The target is a DUF2283 domain-containing protein from Thermococcaceae.

Target sequence: MERSVRGIQPIDYDPVGDSLFVSVPNRKYEYSIMVGDDLILDFGRIPPGEKQTIVGFELLNASEKFGIDRHLLKNIRRLHAEITIDEKTVKLKLSLVISHRRKERERSKVLEVANLGVPPMVSSINI

Starting binder: MTPEEAAAELEQEILHELYDARMNGDPPRDYLALIELLRVVGMDPEVVAELHVEVVARRRAKRAAQ

Backbone model:
């Protein structure tokens, strides 16, 4: 049986694992870092840029973080993520626009964890 | 290699494998197992040292098949 090679959607929520995966289109992935218990940051490059930046992330236990049902997280229409890393903290401001019964609702969460060696940077992802 | 260094190396290998699984659209069964392993890696360096040998052997076999 041939494994599917269809490209993943830039916003991919898995309700079985309660895991929100976000990937920037056209990125060149290099490596990931686990930050705290529930956040994985993906690093790489976005051509034509040559500087390493954040090219995606995976957020675990997403429904608990936002306090909403998993089935609503399947309907994310837009996402804005702002990642701020300074010497001591990694901060993720995550805003979701969710479609439910033909209405759009916005939900936001700020996550802040200790920085254990990621170089300082500010990055944003809009999908 | 210290247990802490082995744990860090294993964590990096699991994270890379998880990224690949997500990008390939692998079913939840496959990548959720990687997430569970990642939690174990973060808890106990001595357990990680034993798992490190097994995971490295598996990745070497996978690369050789490519």
């Amino acid at each position: 049986m041939e494994r599917s090679v269809r490209g993943i959607q830039p916003i991919d929520y898995d309700p079985v694992g309660d895991s929100l995966f976000v990937s920037v289109p056209n990125r060149k992935y290099e490596y990931s870092i686990m930050v705290g218990d529930d956040l994985i940051l993906d690093f790489g490059r976005i051509p034509p840029g040559e500087k390493q930046t954040i090219v995606g992330f995976e957020l675990l236990n997403a429904s608990e973080k936002f306090g909403i049902d998993r089935h609503l997280l399947k309907n994310i229409r837009r996402l804005h993520a702002e990642i701020t890393i300074d010497e001591k903290t990694v901060k993720l401001k995550l805003s979701l626009v969710i479609s439910h019964r033909r209405k759009e609702r916005e939900r936001s969460k700020v996550l802040e964890v200790a920085n254990l060696g990621v170089p300082p940077m500010v990055s944003s992802i809009n999908i | 290699m210290t247990p802490e260094e082995a744990a860090a190396e294993l964590e990096q290998e699991i994270l890379h494998e998880l990224y690949d699984a997500r990008m390939n659209g692998d079913p939840p069964r496959d990548y959720l197992a990687l997430i569970e392993l990642l939690r174990v890696v973060g808890m106990d360096p001595e357990v990680v040292a034993e798992l490190h040998v097994e995971v490295v052997a598996r990745r070497r076999a996978k690369r050789a098949a490519q």

All structures here are computed, and every verdict on binding is a prediction from a modeled interface, not a measurement.

The first step changes the binder by Glu11Leu, His16Phe and Pro28Gly. Glu11 grazes target Met34, His16 rests against target Tyr29, and Pro28, in the second helix, lies on target Asp14 and Val16. How does predicted binding respond?

Result: It is much weaker, with no reliable pose, so the starting design remains the parent sequence. Glycine may remove packing and loosen the helix, but the three effects cannot be separated.

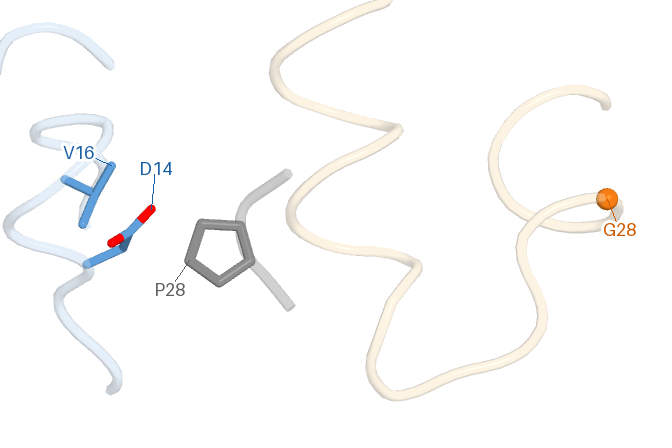
Pro28Gly near target Asp14 and Val16, with the old side chain gray, the new one orange and target residues blue. In every panel, a dashed line is a polar contact in that particular model; the text follows the consensus of the predictions, so the two can differ.

Binder Val41 sits in a loop and has no lasting contact with the target. What does Val41Pro do?

Result: It is predicted to boost binding greatly, and the variant becomes the parent sequence. Pro41 makes no steady contact either, but the pose shifts. Binder Leu32 reaches target Leu60 and binder Arg39 engages target Met34 and the Gly36 backbone, while binder Arg22 and Pro28 lose some contacts. Proline may stiffen the loop in a shape that seats the helices better.

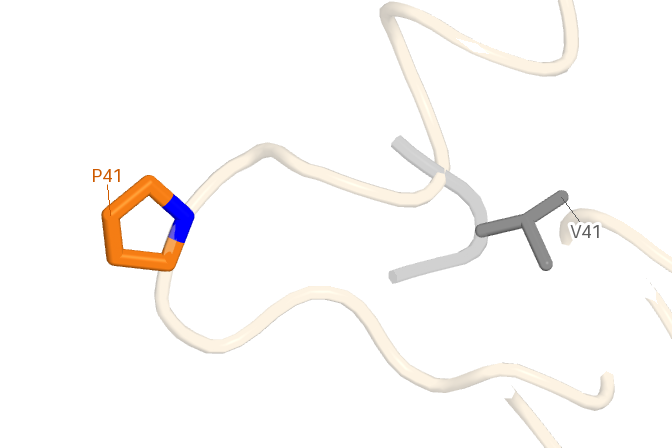
Val41Pro, with no target residue near enough to draw.

Binder Leu15, in the first helix, lies against target Ser32, Ile33 and Ile40. In the second, Arg29 touches target Val16, and Arg39 adds a salt bridge with target Asp37 to its Met34 and Gly36 contacts. What follows from Leu15Val, Arg29Ile and Arg39Lys?

Result: The variant comes out far behind in the prediction, without a dependable pose, and is dropped. Valine is shorter than leucine and less suited to helices, so it may underfill the hydrophobic patch, though either arginine change could contribute.

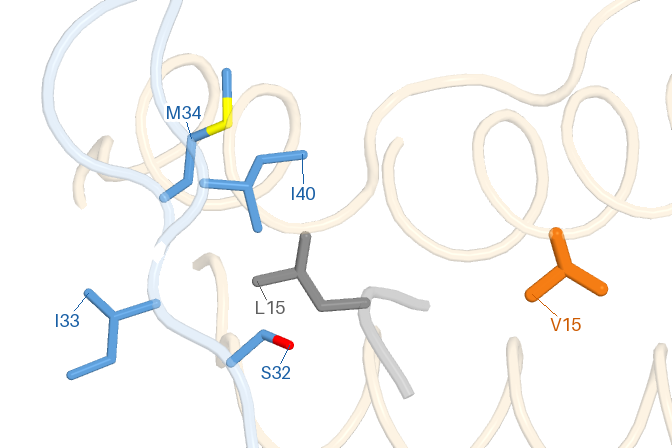
Leu15Val beside target Ser32, Ile33, Met34 and Ile40.

Binder His16 leans on target Tyr29, while Lys62, in the third helix, has no steady partner. How do His16Asp and Lys62Glu fare?

Result: Predicted binding is much weaker, and the parent sequence stays. Asp16 hydrogen-bonds to target Tyr29 instead of packing against it, and binder Arg39 loses its salt bridge. Both changes make the binder more negative, which may suit this acidic target face poorly.

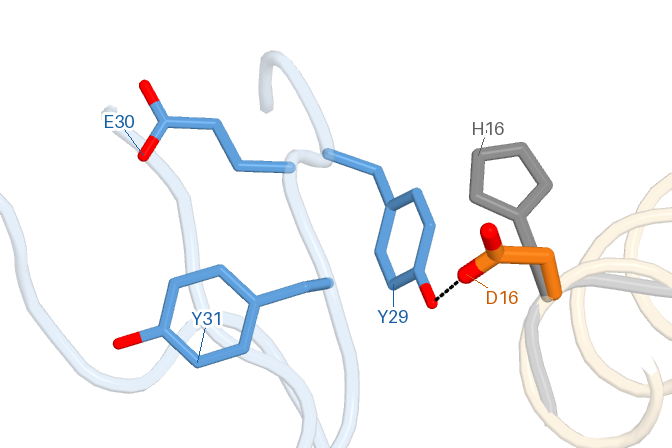
His16Asp near target Tyr29, Glu30 and Tyr31.

The next step pairs Glu11Ile with Met23Tyr in the first helix. Glu11 brushes target Met34, and Met23 contacts target Phe21 and Arg27. What is the effect?

Result: This variant is expected to be a weaker binder and is set aside. Ile11 has no steady contact. Tyr23 additionally reaches target Ser23, Tyr29 and Asp42, hydrogen-bonding to the last, but the pose moves: binder His16 leaves target Tyr29 and binder Tyr19 leaves Asp42. The new ring may gain its contacts at its neighbors' expense.

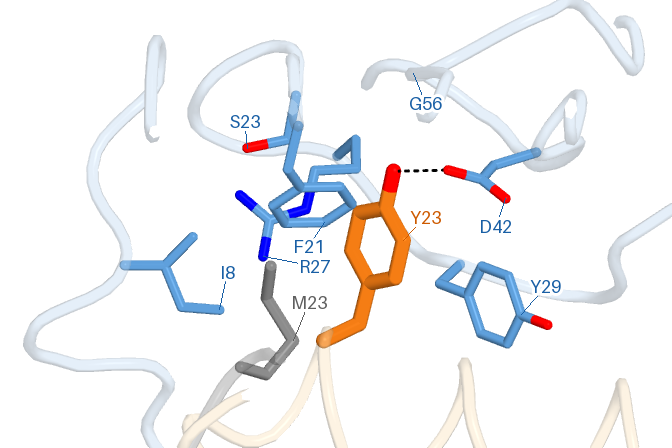
Met23Tyr among target Phe21, Ser23, Arg27, Tyr29 and Asp42.

Binder Asn24, at the end of the first helix, only skims target Gly7. What happens with Asn24His?

Result: The change is predicted to diminish binding sharply and is not kept. The pose shifts, leaving His24 lightly touching target Ser4 and Arg6. These contacts do not explain the loss; asparagine may help shape the helix end.

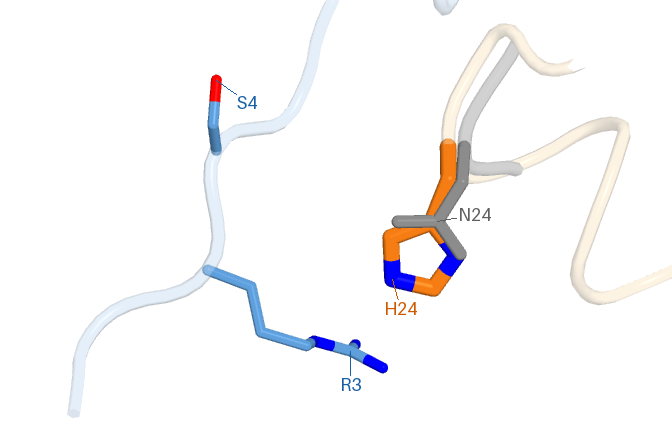
Asn24His near target Arg3 and Ser4.

Along the binder's second helix, Arg29 touches target Val16, Leu32 meets target Leu60, and Arg39 holds target Met34, Gly36 and Asp37. Where do Arg29Glu, Leu32Ala and Arg39Lys leave the design?

Result: It comes out behind in the prediction, so the parent sequence stands. In a shifted pose, Glu29 and Ala32 lack steady contacts, and Lys39 turns to target Leu60 and Asn61. The lost packing and salt bridge probably outweigh the gains.

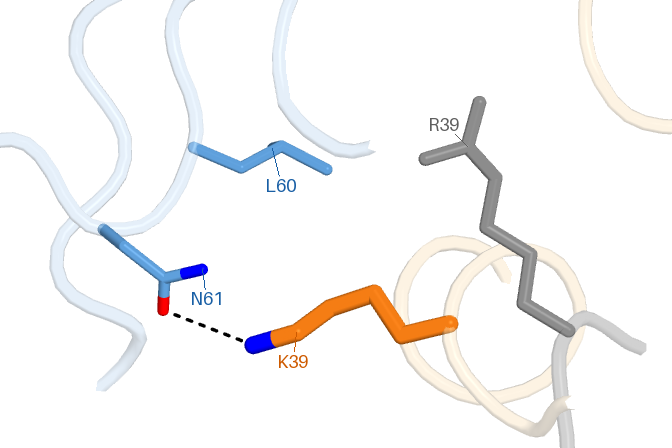
Arg39Lys with target Leu60 and Asn61.

In the first helix, binder Gln12 hydrogen-bonds to the backbone of target Ser32. Binder Tyr19 nestles against target Phe21, Tyr29 and Asp42 and hydrogen-bonds to Arg27. What comes of Gln12Glu and Tyr19His?

Result: Predicted binding is essentially unchanged, and the parent sequence is retained. Glu12 gives up the hydrogen bond and just brushes target Tyr31, while His19 keeps all of tyrosine's partners. Another polar ring apparently serves here, and new contacts by binder Leu15 and Arg22 may offset the lost bond.

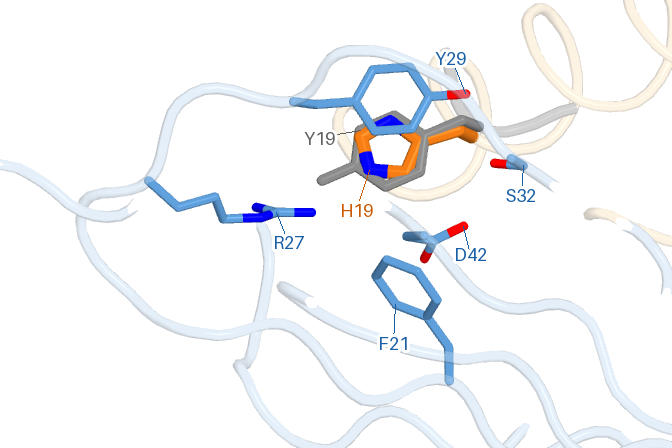
Tyr19His among target Phe21, Arg27, Tyr29, Ser32 and Asp42.

Binder Ala6, in the first helix, and Asp44, in a loop, have no steady target contact, and Glu11 grazes target Met34. How do Ala6Arg, Glu11Met and Asp44Glu compare?

Result: Together they are predicted to boost binding, and all three enter the parent sequence. None contacts the target steadily, but binder Leu15 gains target Met34, and binder Arg39 leaves Met34 for a closer hold on target Asp37. A more positive binder may suit the acidic surface, though no single change can be credited.

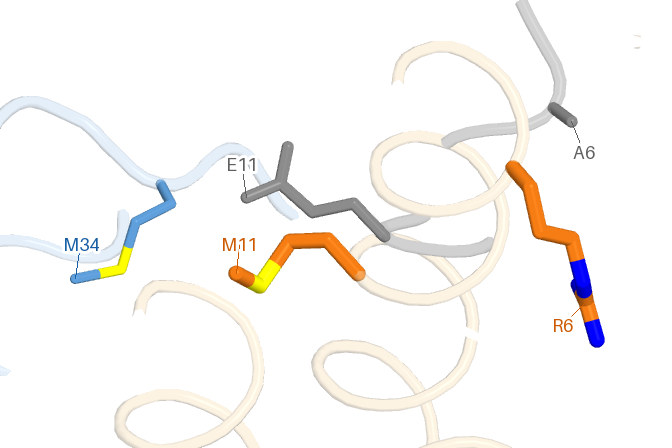
Glu11Met and Ala6Arg, shown with target Met34.

Binder Leu18, in the first helix, lightly touches target Ile40 and Glu58. Binder Arg39 forms a salt bridge with target Asp37 and hydrogen-bonds to the Gly36 and Asp37 backbone. What do Leu18Asp and Arg39Leu bring?

Result: Predicted binding is weaker, and both are discarded. Asp18 puts a negative charge beside target Glu58, while Leu39 merely skims target Met34 and Asp37. Added repulsion and a lost salt bridge are both plausible costs.

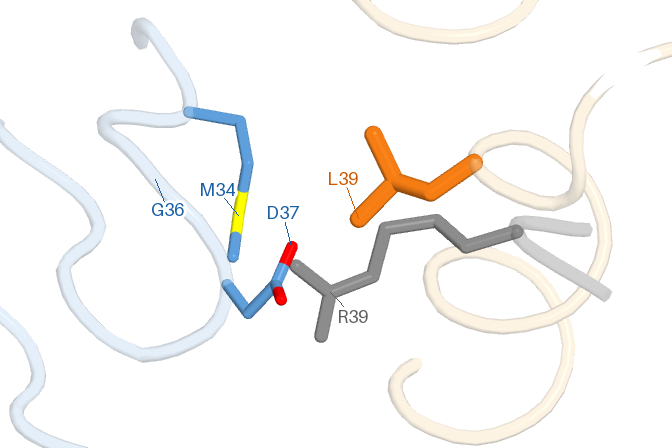
Arg39Leu near target Met34, Gly36 and Asp37.

Binder Arg29 rests on target Val16, and His52, in the third helix, has no lasting target contact. How does the design fare with Arg29Leu and His52Leu?

Result: It comes out ahead in the prediction and becomes the parent sequence. Leu29 only brushes target Val16 and Gly17, and Leu52 has no steady partner. Binder Leu18 now meets target Glu58 and binder Leu32 meets Gly17, though two contacts elsewhere lapse. The leucines may steady the helices, but the contacts leave the cause unclear.

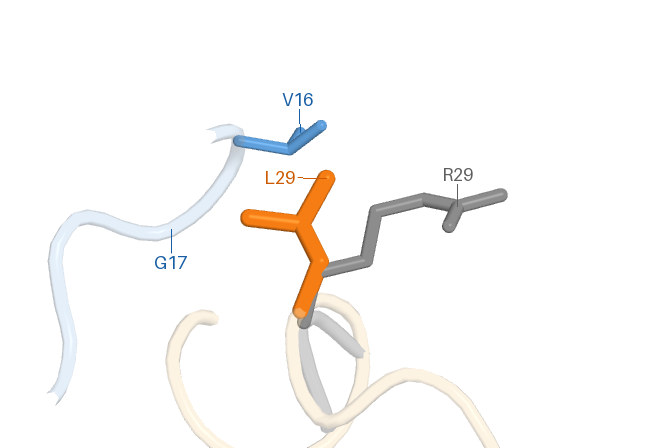
Arg29Leu beside target Val16 and Gly17.

Binder Arg22, in the first helix, forms salt bridges with target Asp12 and Glu58, hydrogen-bonds to Ser19 and lies against Phe21. Binder Leu29 grazes target Val16 and Gly17. What follows from Arg22Ile and Leu29Tyr?

Result: The variant is expected to be a much weaker binder, has no reliable pose, and is dropped. Isoleucine cannot reproduce arginine's polar network, a likely cost, though the bulkier Tyr29 may contribute.

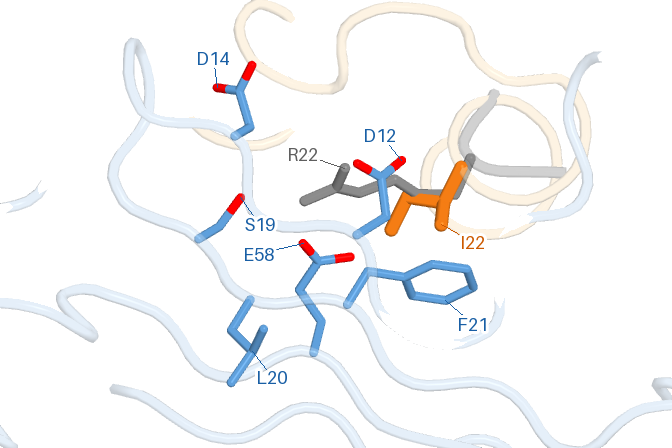
Arg22Ile near target Asp12, Ser19, Phe21 and Glu58.

Binder Gly25, in the loop after the first helix, skims target Gly7, and Leu29 lightly meets target Val16 and Gly17. What do Gly25Ala and Leu29Phe do?

Result: They are predicted to diminish binding greatly, with no trustworthy pose, so neither is kept. The turn may need glycine's backbone freedom, or the ring may crowd the target loop.

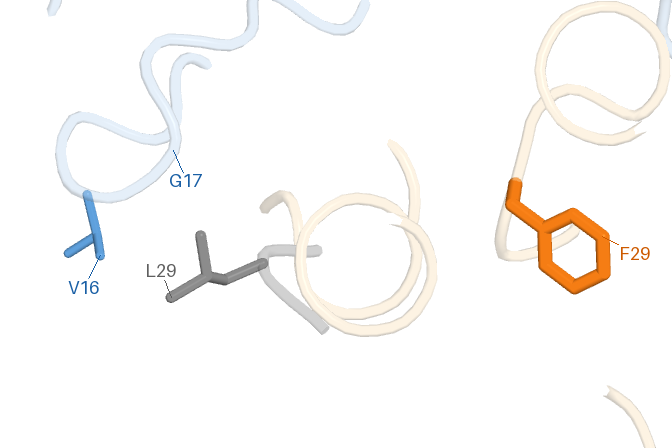
Leu29Phe beside target Val16 and Gly17.

Binder His16 contacts target Tyr29, and binder Leu18 contacts target Glu58. What is the effect of His16Phe with Leu18Phe?

Result: Predicted binding is weaker, and the parent sequence holds. Phe16 still meets target Tyr29, and Phe18 adds target Ile40 while keeping Glu58. The contacts offer no clear reason for the decline.

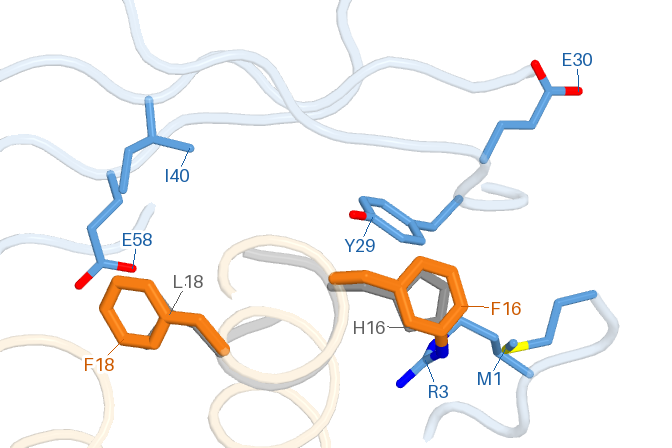
Leu18Phe and His16Phe with target Tyr29, Glu30, Ile40 and Glu58.

Binder Arg22 engages target Asp12, Ser19, Phe21 and Glu58, Asn24 grazes target Gly7, and Leu32 lies on target Gly17. How do Arg22Asn, Asn24His and Leu32Thr turn out?

Result: The variant falls far behind in the prediction, lacks a dependable pose, and is discarded. Short, neutral asparagine cannot form the salt bridges. However, Asn24His alone already lowered predicted binding sharply, so position 22 cannot take all the blame.

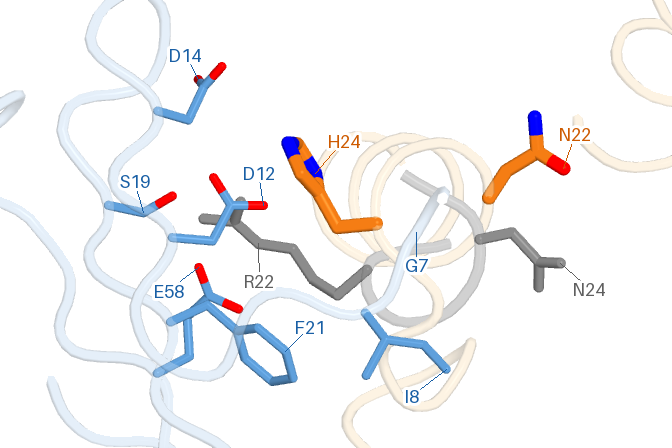
Arg22Asn and Asn24His near target Gly7, Asp12, Ser19, Phe21 and Glu58.

Binder Ile35, in the second helix, lightly touches target Met34 and Ile40. What does Ile35Arg do?

Result: Predicted binding is much weaker, and the change is not kept. Arg35 lies against target Leu60 in a shifted pose, and binder Arg22 and Arg39 each lose a hydrogen bond to the target backbone. A long, charged side chain probably fits this hydrophobic patch poorly.

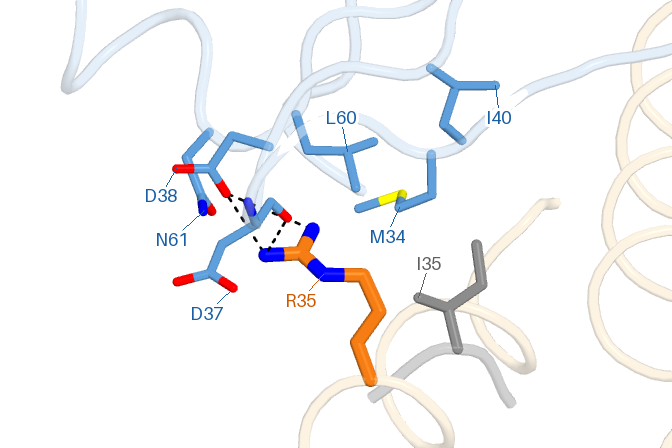
Ile35Arg among target Met34, Asp37, Ile40 and Leu60.

The best design carries Ala6Arg, Glu11Met, Arg29Leu, Val41Pro, Asp44Glu and His52Leu, and is expected to be a much stronger binder than the start.

Final binder: MTPEERAAELMQEILHELYDARMNGDPPLDYLALIELLRVPGMEPEVVAELLVEVVARRRAKRAAQ

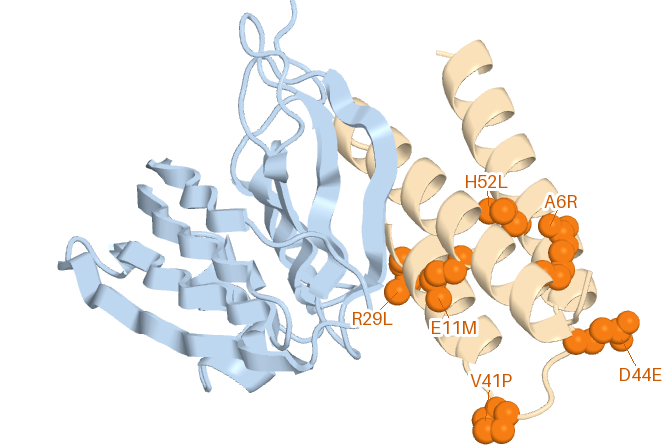
The final complex, with the target pale blue, the binder pale orange and side chains that differ from the start as orange spheres.

Against this target, the predictions favor binder arginines at 22, between target Asp12 and Glu58, and at 39, beside target Asp37. They favor hydrophobic binder residues between these anchors: Leu15 on target Ile33, Met34 and Ile40, Ile35 nearby, and Met23 on target Phe21. Polar rings suit binder positions 16 and 19, against target Tyr29, while binder Pro28 and Leu32 cover target Asp14 and Gly17. Away from direct contact, they favor proline at binder position 41. Most of these preferences rest on combined changes.

In the binder, the predictions argue against arginine at 35 and histidine at 24. Less certainly, they disfavor acidic residues at 16 or 18, aromatic rings at 23 or 29, and loss of Gly25.